# Tuning a nanobody against a DUF493 domain-containing protein

Target, a DUF493 domain-containing protein from Bacteroidota (possibly a single domain of it): MNDPYEKLRVQLELQEWPNVFMFKFIVPNTSEKVALASALFDDSADLTLRPSSKGTYMSVSAKELMMSVDSIIEKYKRASQIEGLVAL

Starting nanobody (VHH): QVQLQESGGGLVAAGGSLRLSCAASGNTFGINAEGWYRQAPGKERELVASILLLGKTNYADSVKGRFTISRDNAKNTVYLAMASLKPEDTAVYYCAAAVNGEPTDDPLNLVEYDYWGQGTQVTVSS

Predicted complex (target, then binder):
Amino acid sequence: MNDPYEKLRVQLELQEWPNVFMFKFIVPNTSEKVALASALFDDSADLTLRPSSKGTYMSVSAKELMMSVDSIIEKYKRASQIEGLVAL
Amino acid sequence: QVQLQESGGGLVAAGGSLRLSCAASGNTFGINAEGWYRQAPGKERELVASILLLGKTNYADSVKGRFTISRDNAKNTVYLAMASLKPEDTAVYYCAAAVNGEPTDDPLNLVEYDYWGQGTQVTVSS
């Protein structure tokens, strides 16, 4: 059995929650993919968009107040449904 | 403020195997990606294998089927299992981690690596 969230969960549980968490996703640089990744975050999140130098990819980073480890894991699961998204 | 320590290099006969280890310490919470690079004398440093936070792996074509990257989350350690070694695999192997690196345009190397180990020599004799 291989749980892709095991390392993340172990490390997150060393910290106290609620706390601010930084998500960083890489998507193909199309308006559709950027919009889908941005929509993972509510309006209060501190969202930063940064294209690669030739514009092939877009980094979507967001600082958001997260209430629990499970809520962070859930967001990674939702992000994984976006085709072409890589979670960092 | 991440420190990376490689181990496991050495001299090995062609066809042999080695396993490299990269232990990470410091503020490892922010590591997004880890990888192995190598540099042969007179050549540019090249990506060998990478593993992302959620476990996706990538390999250089020259090592596919012979090398395996893996991670032990409990030990904060990344491994490179090398099998069927060839003299052209001779190089200094570097462990690398991405924490704050910029996005790239390379699908095999989507983020810049900003922390590096000291390197460990692998020499494959014919």

The site spans a helical patch of the target (Leu8, Gln11, Leu12, Tyr76), a set of strands (including Phe21, Met22, Lys24, Ile26, Arg50, Tyr57 and Ser59), a polar loop from Ser52 to Thr56, and the tail, Val86 to Leu88. At the start, CDR3 lies against the strands, polar loop and tail, while CDR1 and CDR2 reach the tail and the N-terminal region.

Residues are numbered sequentially along each chain, not by an antibody scheme. Every swap is in the binder, and each step is made on the running best and compared with it. All structures and effects here come from computation, not from experiment.

## CDR3 and CDR2 across the site

Step 1, Thr104→Lys in CDR3, is predicted to leave binding about the same. Both side chains only graze the target's Ser52 and Tyr57, so the added charge finds no evident partner. The binder's Phe29 loses contact with the target's Gln11, and the swap is not kept.

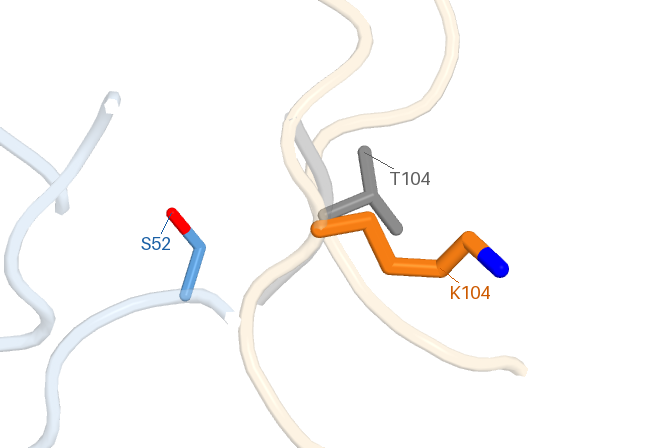
Thr104→Lys beside the target's Ser52, with the old side chain gray, the new one orange and the target's residues blue. In every panel, a dashed line is a polar contact in that particular model; the text follows the consensus of the predictions, so the two can differ.

Step 2, Leu54→Ala + Glu102→Lys, is predicted to bind more tightly. In CDR2, Leu54 rests on the target's Tyr5 and Ala87, whereas the smaller alanine meets Tyr76. In CDR3, Glu102 forms a salt bridge with the target's Arg50, which the lysine merely lies against. Elsewhere, the binder's Asn32, Asn73 and Asn100 gain contacts with the target's Lys24, Gln11 and Arg50, respectively, while Phe29, Leu53 and Asp105 give up some of theirs.

Trading a salt bridge for like charges is an unlikely source of gain, so the alanine may let the binder settle better, though neither swap is tested alone. The pair becomes the running best.

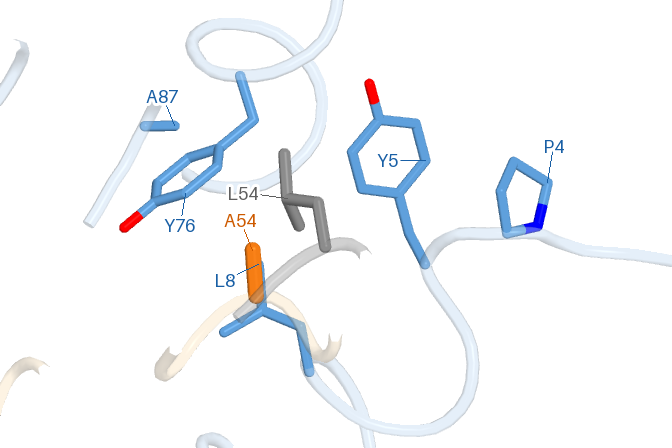
Leu54→Ala among the target's Pro4, Tyr5, Leu8, Tyr76 and Ala87.

## CDR3 along the strands, and CDR1

In step 3, Asp106→Arg, predicted affinity is far lower. Asp106 only skims the target's Tyr57, yet with arginine no reliable binding pose emerges. The contacts do not explain this, although a long, positive side chain might disturb the shape of CDR3.

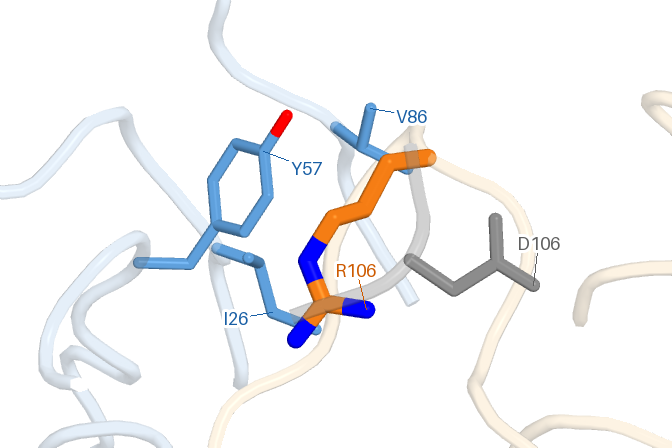
Asp106→Arg, laid onto the earlier design's pose, near the target's Ile26, Tyr57 and Val86.

Step 4, Gly101→Ser + Leu110→Ile, is predicted to be harmless but brings no gain. Gly101 is only loosely in touch with the target, while serine leans on its Lys24. Isoleucine keeps Leu110's contact with the target's Tyr57 and exchanges Val86 for Ile26, apparently one hydrophobic contact for a similar one. The running best stands.

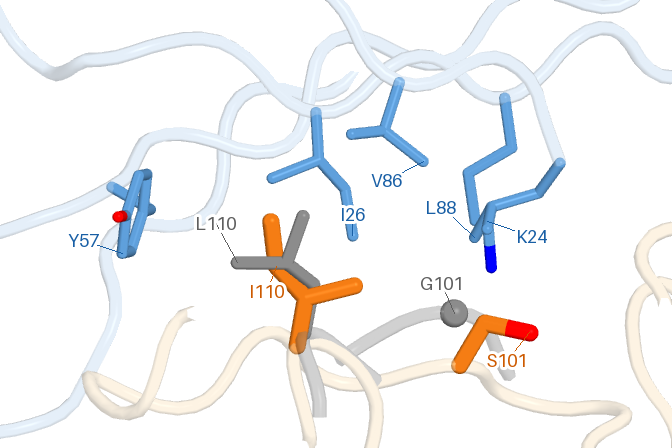
Gly101→Ser + Leu110→Ile with the target's Lys24, Ile26, Tyr57, Val86 and Leu88.

Step 5, Gly101→Glu + Pro103→Ile, is predicted to diminish binding. The glutamate reaches the target's Ser61. Isoleucine keeps the proline's contacts with the target's Ile26, Ser52 and Ser59, but trades Arg50 and Pro51 for Tyr57 and Met58. The binder's Asn100 and Lys102 also let go of Arg50. Replacing both a flexible glycine and a rigid proline may reshape the loop, but the cost cannot be assigned to either.

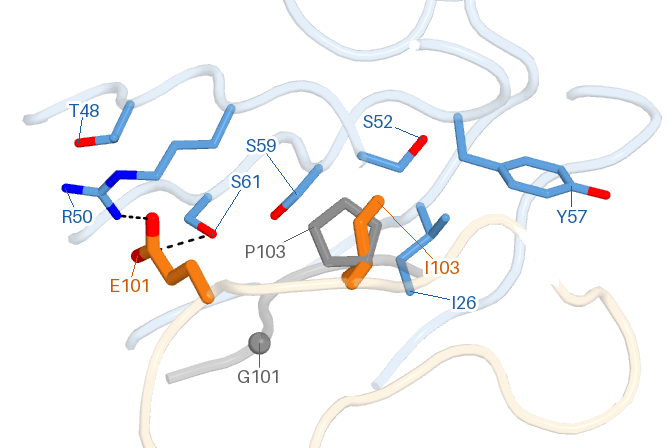
Gly101→Glu + Pro103→Ile facing the target's Ile26, Arg50, Ser52, Tyr57, Ser59 and Ser61.

With Thr104→Ile, step 6 is predicted to bind more weakly. Like threonine, isoleucine hardly meets the target's Ser52 and Tyr57. The losses lie elsewhere: the backbone hydrogen bond between the binder's Asn100 and the target's Arg50, and Leu110's contact with the target's Tyr57. This suggests an indirect effect through CDR3.

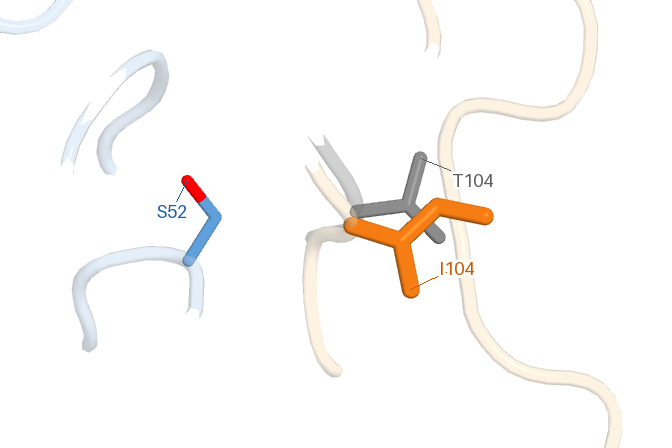
Thr104→Ile next to the target's Ser52.

Step 7, Asp106→Asn, leaves predicted affinity essentially unchanged and is not adopted. The light touch on the target's Tyr57 persists. The negative charge therefore seems dispensable, and arginine's effect in step 3 more likely reflects its bulk or positive charge.

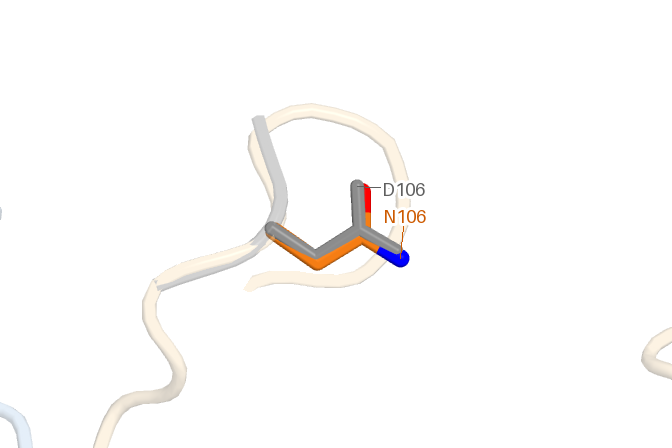
Asp106→Asn, with no target residue close enough to be drawn.

Step 8, Phe29→Asn + Leu110→Asn, is predicted to bind about as well as the running best, which stays. In CDR1, Phe29 lies against the target's Gln15, Trp17 and Phe21, whereas asparagine finds no lasting partner. At 110, packing on the target's Tyr57 and Val86 fades to a brush with Ile26 and Val86. The contacts do not explain why shedding this packing costs so little.

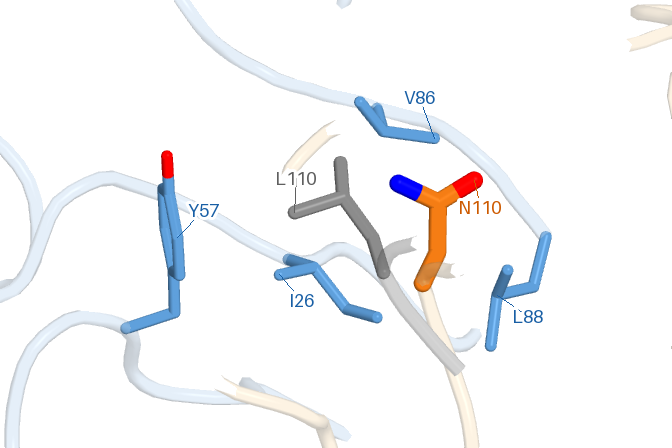
Leu110→Asn near the target's Ile26, Tyr57, Val86 and Leu88.

## The helical patch, polar loop and tail

Step 9, Leu53→Trp in CDR2, is predicted to boost binding. Leucine rests on the target's Leu8, and tryptophan extends that contact to Gln11 and Phe21. Its broad ring probably fills a largely hydrophobic space between helix and strand that leucine only partly covers. Although a backbone hydrogen bond between the binder's Val99 and the target's Lys24 is lost, Trp53 joins the running best.

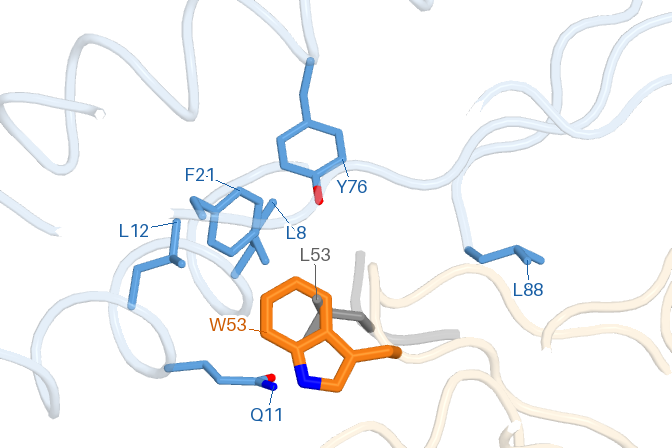
Leu53→Trp amid the target's Leu8, Gln11, Leu12, Phe21, Tyr76 and Leu88.

Step 10, Asp105→Leu in CDR3, is predicted to be very harmful. Asp105 hydrogen-bonds to the target's Ser52 and Thr56 and to the backbone of Lys54, Gly55 and Thr56. A carboxylate suits a loop that offers hydroxyls and backbone amides. Leucine is similar in size but cannot accept these bonds, which probably explains why no dependable pose is found.

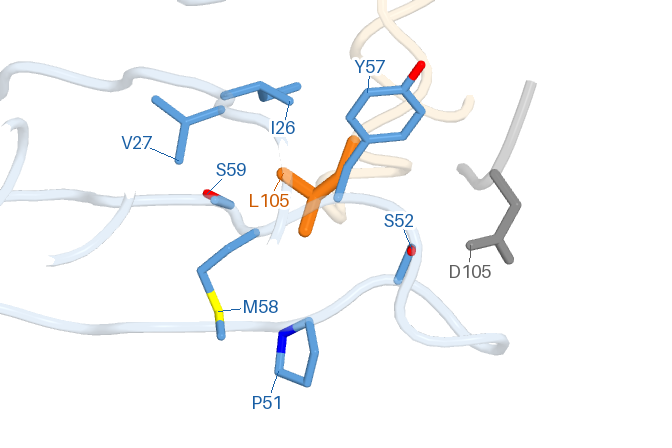
Asp105→Leu, laid onto the earlier design's pose, with target residues including Ile26, Pro51, Ser52, Tyr57 and Ser59.

For step 11, Asn32→Trp + Leu52→Phe, predicted affinity is higher. In CDR1, Asn32 hydrogen-bonds to the target's Lys24 and touches Leu88. Tryptophan gives up that bond but lies against Met22, Lys24 and Leu88. In CDR2, phenylalanine keeps Leu52's contact with the target's Leu88 and adds Val86.

Together the rings appear to bury more nonpolar surface around the tail, outweighing the further loss of the backbone bond between the binder's Asn100 and the target's Arg50. Both are carried forward, with their separate shares unresolved by this step.

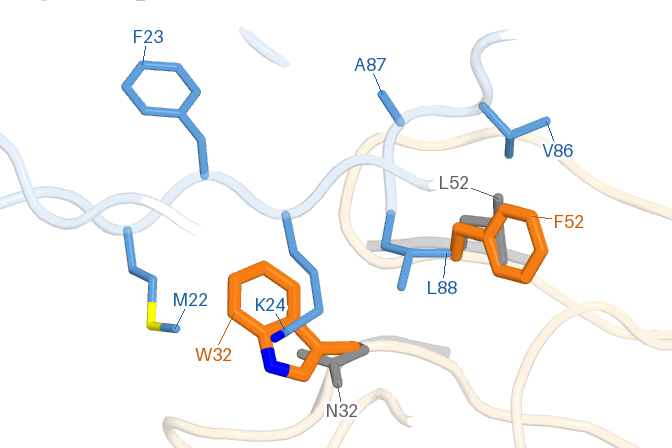
Asn32→Trp + Leu52→Phe around the target's Met22, Phe23, Lys24, Val86, Ala87 and Leu88.

## CDR3 and its neighbors on the strands

Step 12, Lys102→Gln, is predicted to be helpful. Lysine holds a positive charge close to the target's Arg50, while neutral glutamine hydrogen-bonds to the backbone of the target's Pro51. Relief of the repulsion and the new bond plausibly both contribute, even though the binder's Pro103 loses touch with Arg50. Gln102 enters the running best.

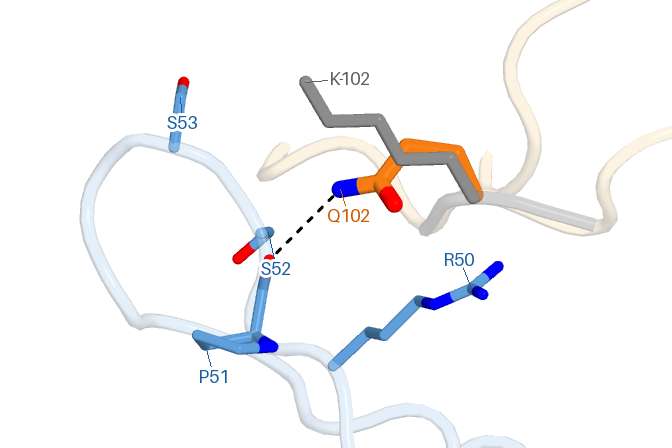
Lys102→Gln beside the target's Arg50, Pro51, Ser52 and Ser53.

Step 13, Thr104→Gln, is predicted to bind much more weakly. Position 104 still only grazes the target's Ser52 and Tyr57, and the binder's Trp53 even gains contact with the target's Gln11. The contacts offer no explanation, particularly as the similarly long lysine is tolerated in the starting design.

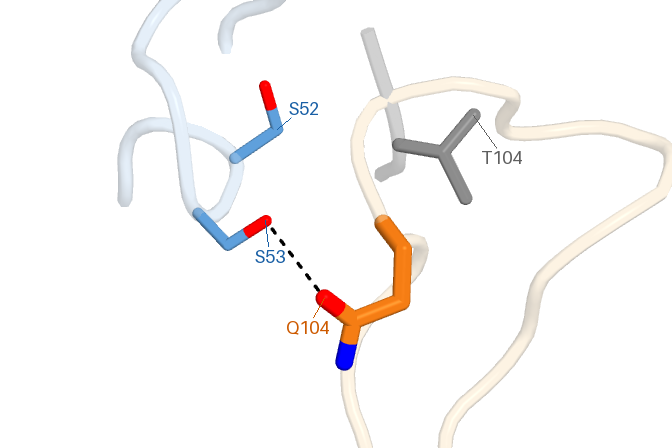
Thr104→Gln near the target's Ser52 and Ser53.

Step 14, Val111→Tyr in CDR3, is predicted to diminish binding sharply. Valine sits on the target's Leu88, and tyrosine reaches Ile26 as well. However, the binder's Pro103 and Leu110 both lose Ile26, and Gln102 loses its bond to the target's Pro51. The ring seems to crowd its neighbors off the strands.

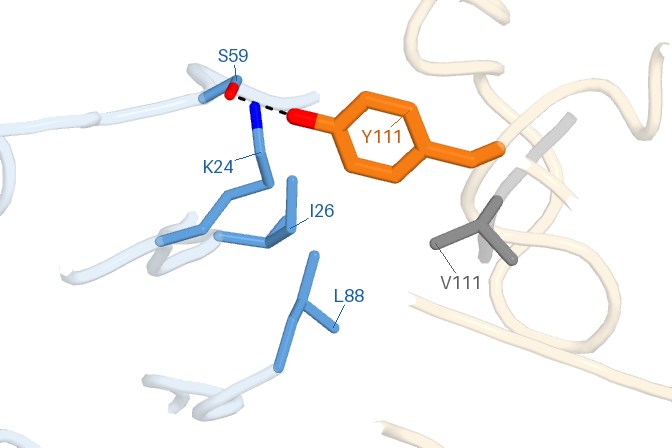
Val111→Tyr among the target's Lys24, Ile26, Ser59 and Leu88.

## The three CDRs around the site

In step 15, Trp53→Leu + Thr104→Ser, predicted affinity is much lower. Trp53 covers the target's Leu8 and Phe21, whereas leucine just brushes Leu88. Serine stays as marginal a contact as threonine, and the binder's Gln102 and Pro103 pick up the target's Arg50. Losing the ring is a likely cause, consistent with step 9, but position 104 is sensitive too and may share the cost.

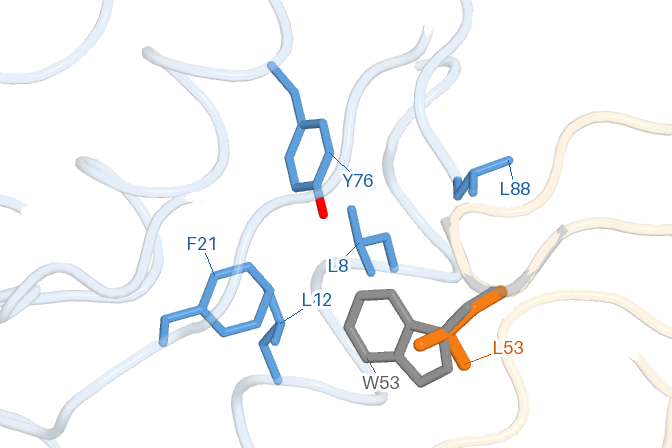
Trp53→Leu with the target's Leu8, Leu12, Phe21, Tyr76 and Leu88.

Step 16 applies Asp105→Leu to the present running best, and it is predicted to bind far more weakly. The aspartate's hydrogen bonds to the target's polar loop are no longer possible, and again no trustworthy pose results. The swaps adopted since step 10 apparently cannot compensate.

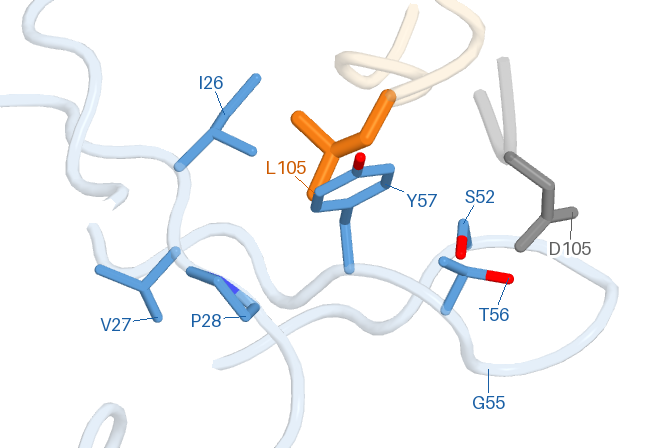
Asp105→Leu, laid onto the earlier design's pose, with target residues including Ile26, Ser52, Gly55, Thr56 and Tyr57.

Step 17, Leu110→Tyr, is predicted to be strongly harmful. Tyrosine meets the same target residues as leucine: Ile26, Tyr57 and Val86. The binder's Trp53 even gains the target's Gln11 and Leu12, and its Lys56 gains Val86, so the contacts do not account for the drop. Since isoleucine and asparagine are tolerated in earlier paired swaps, the ring may simply be too large.

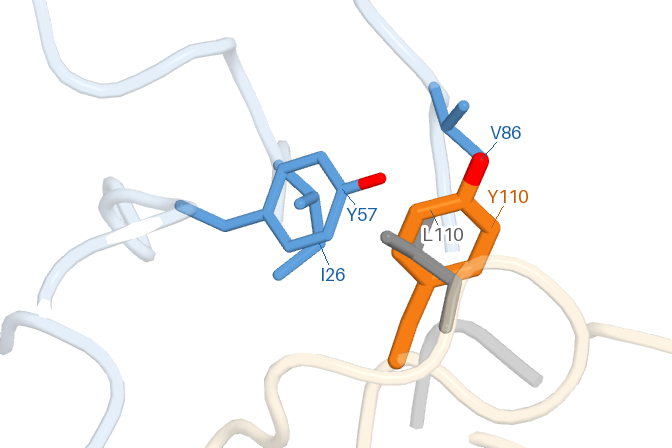
Leu110→Tyr against the target's Ile26, Tyr57 and Val86.

With Asp105→Gly, step 18 has far lower predicted affinity. The aspartate's network gives way to a backbone-to-backbone hydrogen bond with the target's Ser53, and the binder shifts. Its Phe29 and Trp53 gain contacts with the target's Gln15 and Gln11, respectively, but Trp32 leaves the target's Met22 and Leu88, and Phe52 leaves Val86. Taken with the leucine results, this suggests that the carboxylate anchors the whole pose.

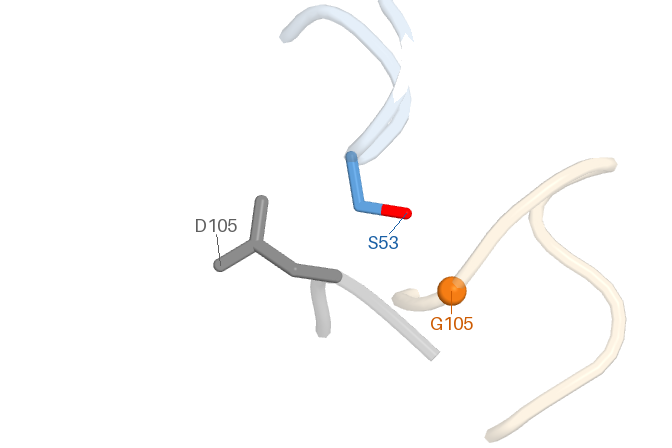
Asp105→Gly near the target's Ser53, with the old binder laid onto the new pose.

Step 19, Trp32→Asn, is predicted to bind more weakly. Asparagine still touches the target's Lys24 and Leu88 but falls short of Met22. New contacts from the binder's Trp53 to the target's Gln11 and Leu12, and a hydrogen bond from its Arg71 to Gln11, do not make up the difference. Because Phe52 stays in place, this step shows that Trp32 contributes in its own right.

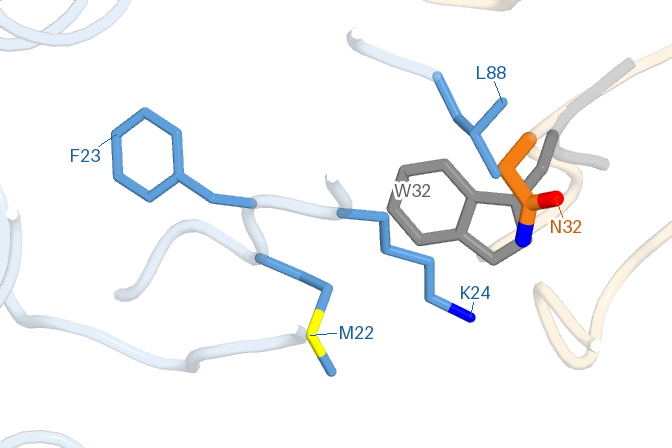
Trp32→Asn with the target's Met22, Phe23, Lys24 and Leu88.

## The assembled interface

The best design overall comes from step 12 and differs from the start by Asn32→Trp + Leu52→Phe + Leu53→Trp + Leu54→Ala + Glu102→Gln. It is predicted to bind far more tightly than the starting nanobody, and its interface is modelled with confidence.

Final sequence: QVQLQESGGGLVAAGGSLRLSCAASGNTFGIWAEGWYRQAPGKERELVASIFWAGKTNYADSVKGRFTISRDNAKNTVYLAMASLKPEDTAVYYCAAAVNGQPTDDPLNLVEYDYWGQGTQVTVSS

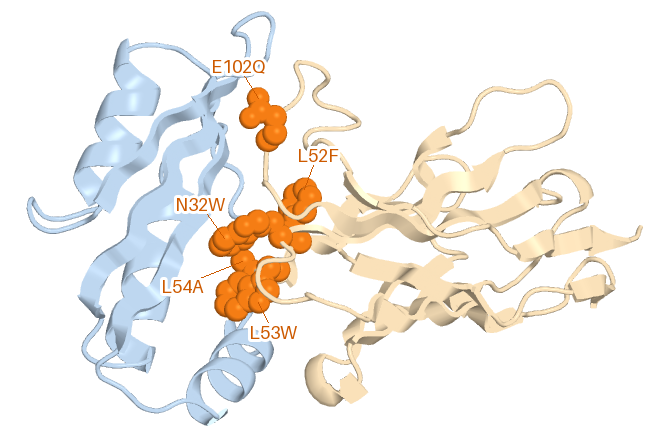
The whole final complex, with the target pale blue, the binder pale orange and the side chains that differ from the start as orange spheres.

## What this target wants from a binder

The predictions favor a polar anchor combined with aromatic packing. The anchor is the binder's Asp105, hydrogen-bonded into the target's Ser52 to Thr56 loop. The main rings are Trp53, on the target's Leu8 and Phe21, and Trp32, on its Met22, Lys24 and Leu88. The binder's Phe52, on the target's Val86 and Leu88, and small Ala54, by Tyr76 and Ala87, fit the favored design, though each arrives only as part of a pair.

In CDR3, the predictions prefer neutral glutamine to lysine at 102, beside the target's Arg50. They also favor keeping Pro103, Leu110 and Val111 as compact packing on the target's Ile26, Tyr57 and tail, with some latitude at 110.

They argue against losing the carboxylate at 105, shrinking either tryptophan, placing tyrosine at 110 or 111, or pairing Glu101 with Ile103. They also disfavor arginine at 106 and isoleucine or glutamine at 104, where even side chains that hardly meet the target can lower predicted affinity.